# Shaping a minibinder for a fungal DUF6699 protein

The target is a DUF6699 domain-containing protein from the Agaricineae, a group of mushroom-forming fungi. Its site combines loops bearing prolines and aromatic residues with a polar, charged helix.

Target sequence: MPGKTFKQVRFAYKNTFHSPPPATPPPLSFSASTVPSSLGPITPPHVAHGLPGPSPFVMGTSSHSSSKLPPKSPSRYSGHVQPHYYLERNGLGWDMMDHPSMIIRKGHPISSRALREPATNPPLPFMIITTPYLPWSIKVHASNGSYVTLEDIFDATYRSLRTNISQADFNSFPSQNDQRRATRAYEQRYRRHRNARLYEEEKRSGMKRVDFLMGHSRFEGISNNGRRPEEWHLHVT

Starting minibinder, 81 residues: SYRRVLEILSAPGEPGEWRQRLWGLDPAERAAPAAADEEYDRLYGAEDAAAAGELSDEELDRREVRRMREILRELIRREAQ

Computed backbone of the complex, before any changes:
Amino acid sequence: MPGKTFKQVRFAYKNTFHSPPPATPPPLSFSASTVPSSLGPITPPHVAHGLPGPSPFVMGTSSHSSSKLPPKSPSRYSGHVQPHYYLERNGLGWDMMDHPSMIIRKGHPISSRALREPATNPPLPFMIITTPYLPWSIKVHASNGSYVTLEDIFDATYRSLRTNISQADFNSFPSQNDQRRATRAYEQRYRRHRNARLYEEEKRSGMKRVDFLMGHSRFEGISNNGRRPEEWHLHVT
Amino acid sequence: SYRRVLEILSAPGEPGEWRQRLWGLDPAERAAPAAADEEYDRLYGAEDAAAAGELSDEELDRREVRRMREILRELIRREAQ
């Protein structure tokens, strides 16, 4: 049903988030090519004989955070994975139209330390996030090679929702009412900008997957129903 | 087929799950929901557009699903003729 779209709707044919990655790997090269600096840290391994950099006993406070997990799940039918408490309902203030740097918890941005925490307990190497509003899943890979972090969740969600849609995607809506709601969401997204340059840039970029949320762009957590540990549901409002 | 779409819209499940099920149809199966939607829009499109600011999205969805099921039953009946 392509003819219901309305000429005011625009579509971009490329993934702009595909654009060149920021070129700066902080270069491992600083760790490797400035051999002294990378070896400086390495030299301390012999130093293991001398310097307990972190006081292990001061880390006893860290044990309080780790101990909260094991006692609570010894033996229900096991296998149920718990989200990080930031990912529970009402954990964060985030409009997913905005870059994750705008995420607020209790009036403050999320710290870099928290962003590197595992998204789940136990940690998972891969997650799939779905919602009834989208025909696509959001695949979340572990950027550290081991487990998915909070940052991985936010970045994957944002990048996925910033993906351009095609005319065929728009035509795939189950109904014309959905198409009208998504079109209104697109218009509201670019009209929120008071800066004329941002307004025109957002309008020119066309409809994006976030517009399929039909205005329900606020992040309200993720949940797992206990059937497959990697499958999660995104809640929106 | 219209019967398949009617089954999807009538199945128990969480609100909105029917969208995922319709998106899961093979391309050859998509003519039926598209035809039903064209009929819906012809009958109710202007009414729903006018109501969009007055009713919640949940209320509009419930109305749409109910009416779409009625339309599908009629289309099935006509096809049997």

All structures and outcomes here are model predictions, with no experimental test behind them. Mutations are always in the binder, and each mutant is built from and compared with the running best, initially the starting design.

## Charged contacts and the interface margins

Problem: What follows from combining Arg19 to Val, Asp41 to Ser, Asp57 to Tyr and Glu64 to Ala?

Solution: Predicted binding is far weaker, and the binder cannot be placed reliably. The mutations remove salt bridges to target Asp178 and Arg180 and replace the hydrogen-bond partners of His216 and Ser175. Any of these changes could contribute.

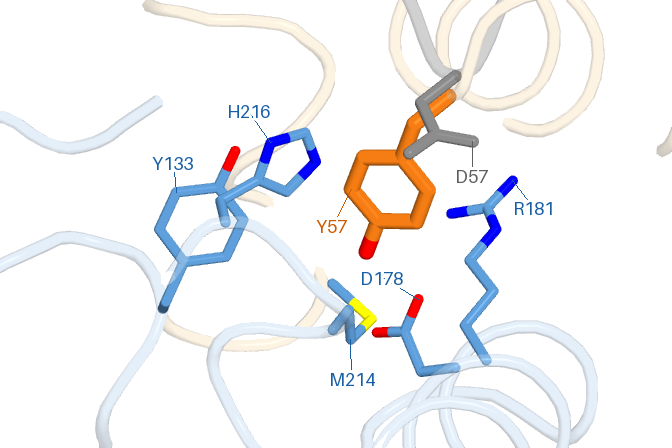
Asp57 to Tyr, overlaid on the earlier pose, with the old side chain gray, the new one orange and target residues, including Arg181 and His216, blue. The close-ups each come from a single predicted structure, whose polar contacts are dashed; the text counts only contacts that most of the models share.

Problem: How does Leu22 to Val with Ala46 to Tyr fare?

Solution: It scores far below the start, with no dependable pose. Binder Leu22 only grazes target Pro174 and Ala46 has no lasting contact, so the contacts leave this unexplained.

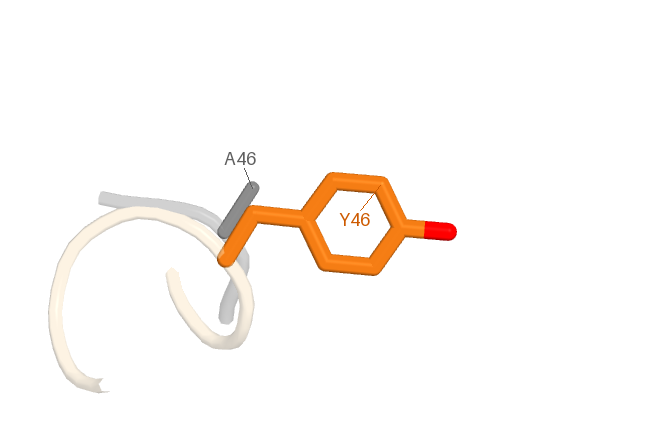
Ala46 to Tyr on the earlier pose, with no target residue near enough to draw.

Problem: What does Pro33 to Tyr do in binder helix 3?

Solution: It is predicted to stabilize the complex and becomes the running best. Proline makes no steady contact, whereas tyrosine rests against target Pro174, plausibly because aromatic faces suit proline rings. The pose also shifts: binder Trp18 and Arg19 leave Pro174, and Arg19 meets target Pro132, Tyr133 and Met214.

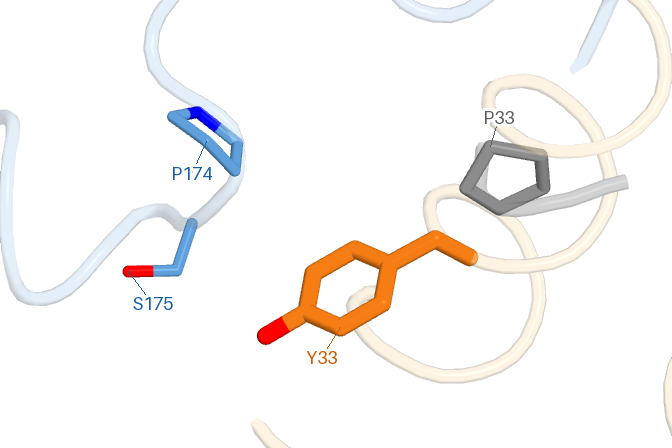
Pro33 to Tyr beside target Pro174 and Ser175.

Problem: What happens with Arg19 to Phe, Tyr40 to His, Asp48 to Thr and Leu60 to Ile?

Solution: Computed binding goes down sharply, leaving the pose uncertain. In the running best, Arg19 pairs with target Asp178 and Asp48 hydrogen-bonds to target Asn177, while the other two make only marginal contact. The polar losses are likely, but unproven, causes.

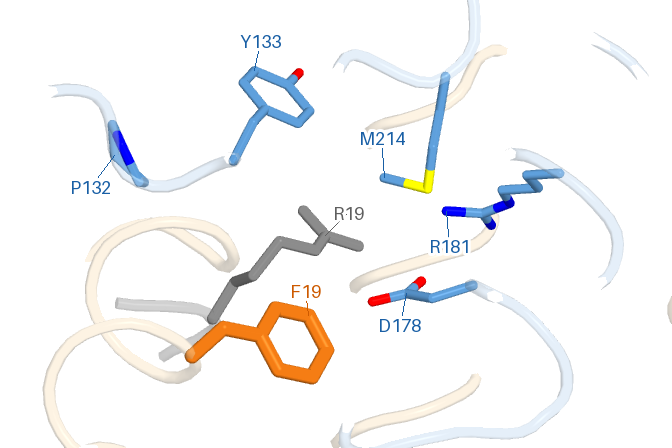
Arg19 to Phe on the earlier pose, near target Tyr133, Asp178 and Arg181.

## Along binder helix 3

Problem: What is the effect of Ala34 to Val?

Solution: The mutant comes out far behind in the prediction, without a reliable placement. Binder Ala34 has no steady target contact to lose. Valine's branched side chain may suit the helix poorly, although that is an inference.

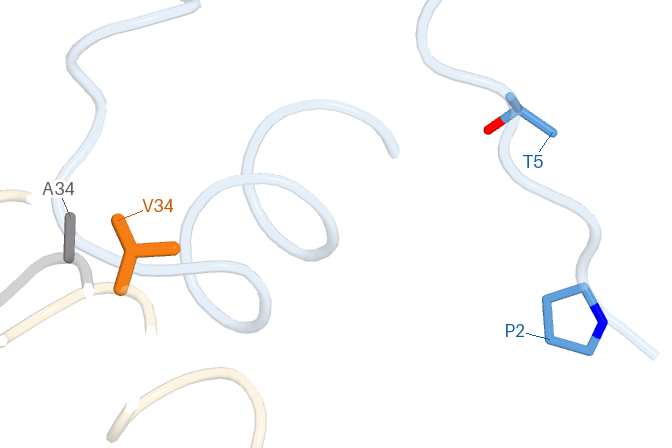
Ala34 to Val, with target Pro2 and Thr5.

Problem: How do Gly16 to Ser, Asp37 to Met, Glu38 to Arg and Leu60 to Arg perform together?

Solution: They score far below the running best, and no convincing pose emerges. Binder Asp37 lies against target Ser175 and hydrogen-bonds to Gln176, while the others only brush the target. Lost bonds or added positive charge near the target's arginines might be responsible.

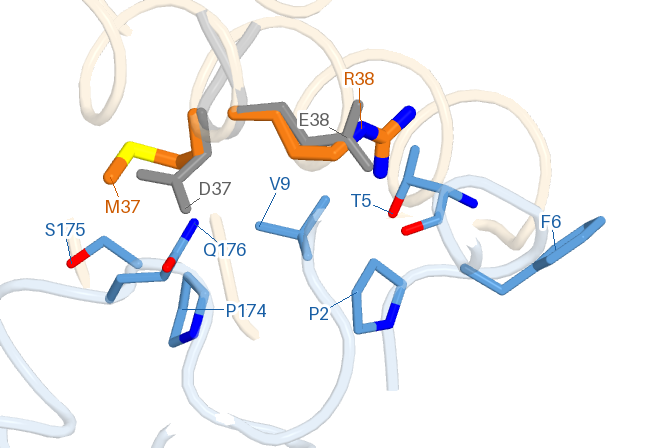
Asp37 to Met and Glu38 to Arg on the earlier pose, near target Pro174, Ser175 and Gln176.

Problem: Where does Glu38 to Leu stand?

Solution: Predicted binding is weaker. Both side chains just skim target Gln176, so the contacts offer no clear reason.

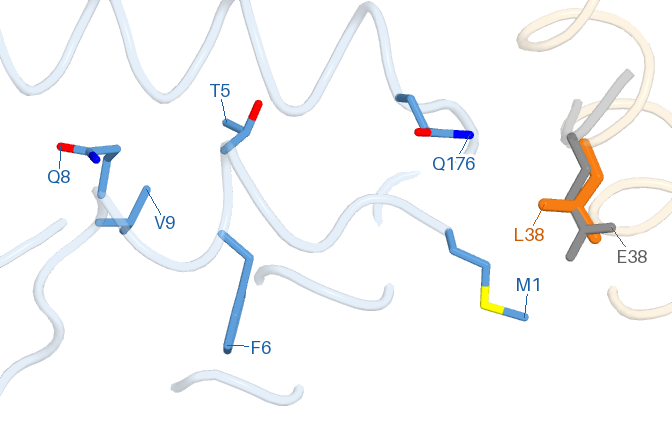
Glu38 to Leu near target Phe6, Val9 and Gln176.

## Binder helix 2 and the target loops

Problem: What does Arg19 to Phe do alone?

Solution: It is predicted to destabilize the complex greatly, with no trustworthy pose remaining. Arginine lies along target Pro132, Tyr133 and Met214 and forms a salt bridge with Asp178. Phenylalanine offers bulk without charge, suggesting that the bridge matters despite the like charge of target Arg181 nearby.

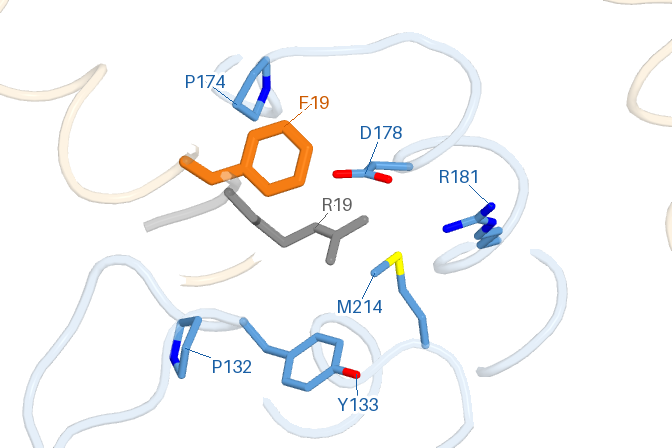
Arg19 to Phe on the earlier pose, among target Pro132, Tyr133, Asp178 and Met214.

Problem: What comes of Gly16 to Ser with Trp23 to Phe?

Solution: Computed binding goes down. Binder position 16 grazes target Pro132 either way. Phenylalanine keeps much of tryptophan's packing, but loses target Ser172 and Phe212 and lacks the ring NH that bonds to the Pro132 backbone. Binder Arg30 also loses its bond to the Ser172 backbone. The smaller ring is the likelier cause, though it is not isolated.

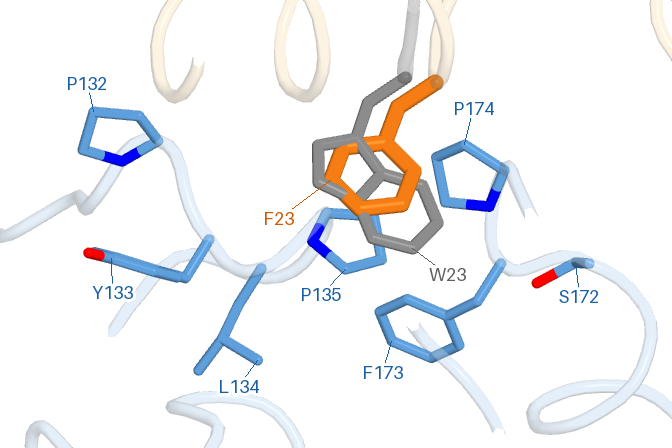
Trp23 to Phe among target Tyr133, Leu134, Pro135 and Pro174.

Problem: How does Gln20 to Trp with Trp23 to Asn compare?

Solution: It comes out far behind in the prediction and cannot be positioned with confidence. Asparagine is probably too small and polar to replace Trp23 against the loops. The new tryptophan may also crowd target Pro132, which binder Gln20 touches.

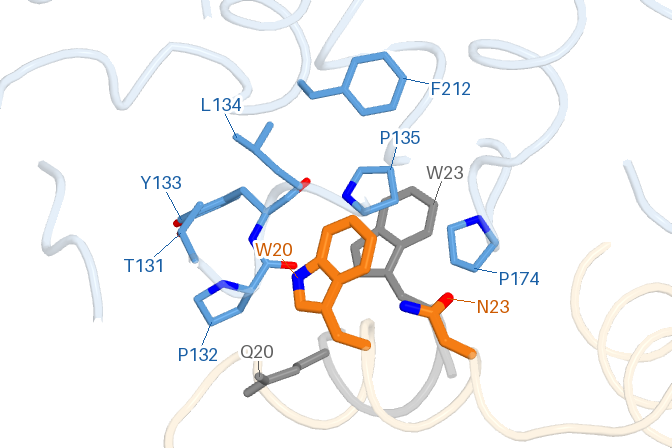
Gln20 to Trp and Trp23 to Asn on the earlier pose, near target Pro132, Pro135 and Phe212.

## Around the target's polar helix

Problem: What results from Leu22 to Val with Asp41 to Glu?

Solution: Predicted binding is stronger, and both mutations join the running best. Valine keeps leucine's contact with target Pro174, and glutamate keeps the Gln176 contact and Arg180 salt bridge. The pose shifts, returning binder Trp18 and Arg19 to Pro174 and restoring Gln20's bond to the target Thr131 backbone. Glutamate's longer reach may permit this, but neither mutation can be credited alone.

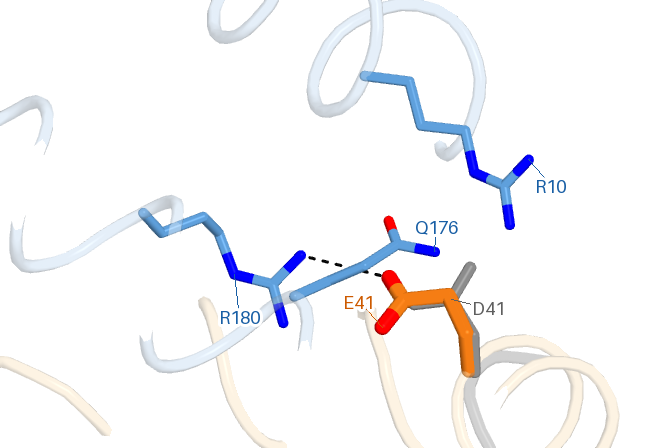
Asp41 to Glu near target Gln176 and Arg180, with the old binder overlaid on the new pose.

Problem: What does Asp37 to Met do by itself?

Solution: Computed binding is about level, so the mutation is not kept. Asp37 by now makes only glancing contact, while methionine settles against target Ser175. Binder Tyr40 gains a bond to target Asn177, but Asp48 loses its own and Glu41 loses its salt bridge, so gains and losses may cancel.

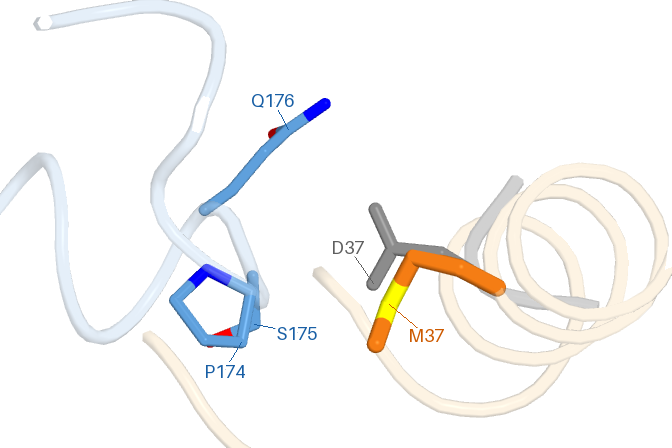
Asp37 to Met beside target Pro174, Ser175 and Gln176.

Problem: How do Glu17 to Asp, Arg30 to Leu, Tyr33 to Glu and Asp57 to Leu fare?

Solution: The mutant scores far below the running best, its placement unresolved. Binder Glu17 and Arg30 hardly reach the target. Removing the Tyr33 ring from target Pro174, or the Asp57 carboxylate from target Arg181 and His216, probably matters more.

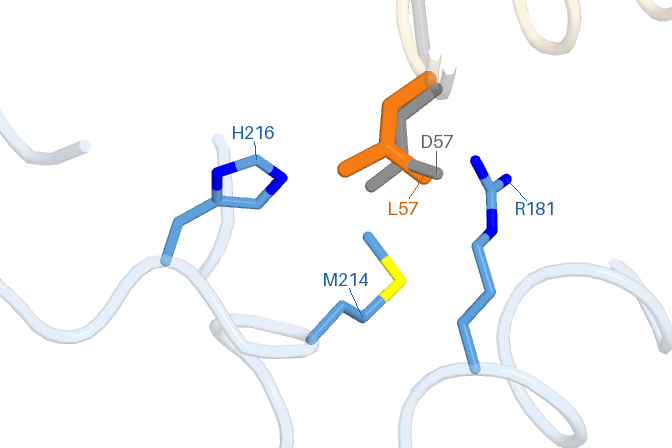
Asp57 to Leu on the earlier pose, near target Arg181, Met214 and His216.

Problem: What follows from Ala11 to Arg, Ala35 to Arg, Arg42 to Ala and Glu64 to Gln?

Solution: The mutant comes out ahead in the prediction, and all four carry forward. Only position 64 steadily contacts the target. Glutamine keeps the hydrogen bonds to target Ser175 and Asn177 while removing a negative charge near Asp178. Reduced repulsion is plausible, but the mutation is not isolated, and the pose shifts, costing binder Asp57 its bond to target His216.

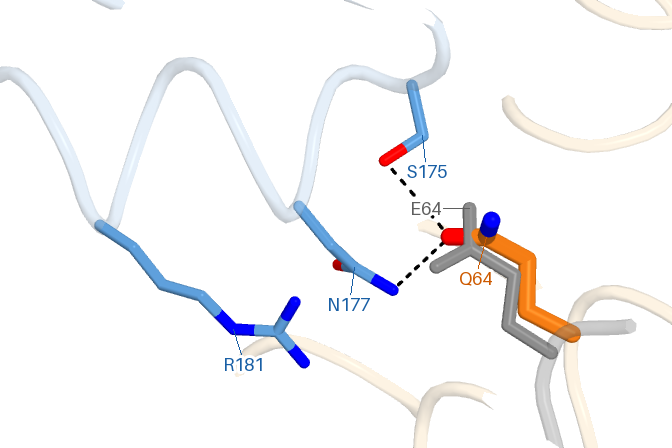
Glu64 to Gln with target Ser175, Asn177 and Arg181.

Problem: What is the effect of Arg19 to Val with Glu41 to Gln?

Solution: Computed binding falls steeply, and no credible pose is found. Neither neutral replacement can form the former salt bridges to target Asp178 and Arg180, a likely reason for the drop.

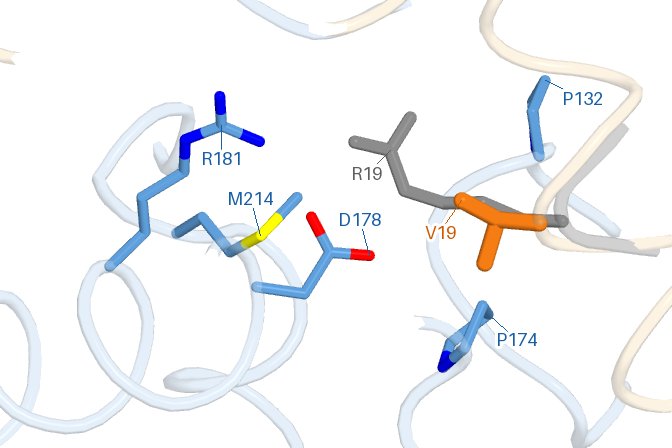
Arg19 to Val on the earlier pose, near target Pro174, Asp178 and Arg181.

## The whole interface

The best design carries Ala11 to Arg, Leu22 to Val, Pro33 to Tyr, Ala35 to Arg, Asp41 to Glu, Arg42 to Ala and Glu64 to Gln. It scores far above the start, with a confidently predicted interface.

Final sequence: SYRRVLEILSRPGEPGEWRQRVWGLDPAERAAYARADEEYEALYGAEDAAAAGELSDEELDRRQVRRMREILRELIRREAQ

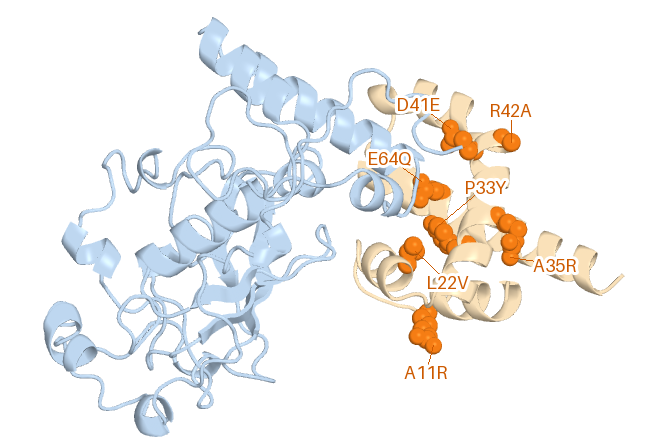
The final complex, with the target pale blue, the binder pale orange and side chains that differ from the start as orange spheres.

Against the target loops, the predictions favor large aromatic side chains: binder Trp23 spans Tyr133 to Pro135, Pro174 and Phe212, while Trp18 and Tyr33, joined by Val22, surround Pro174. Binder Gln20 and Arg30 add hydrogen bonds to the loop backbones.

Along the target helix, they favor complementary charges: binder Arg19 for Asp178, Glu41 for Arg180, and Asp57 and Asp61 for Arg181. Binder Asp48 and neutral Gln64 supply hydrogen bonds to Asn177.

The predictions argue against hydrophobic replacements for binder Arg19, valine at 34 and leucine at 38. More tentatively, since the evidence comes from combined mutations, they disfavor shrinking Trp23 or removing the acids that face the target's arginines.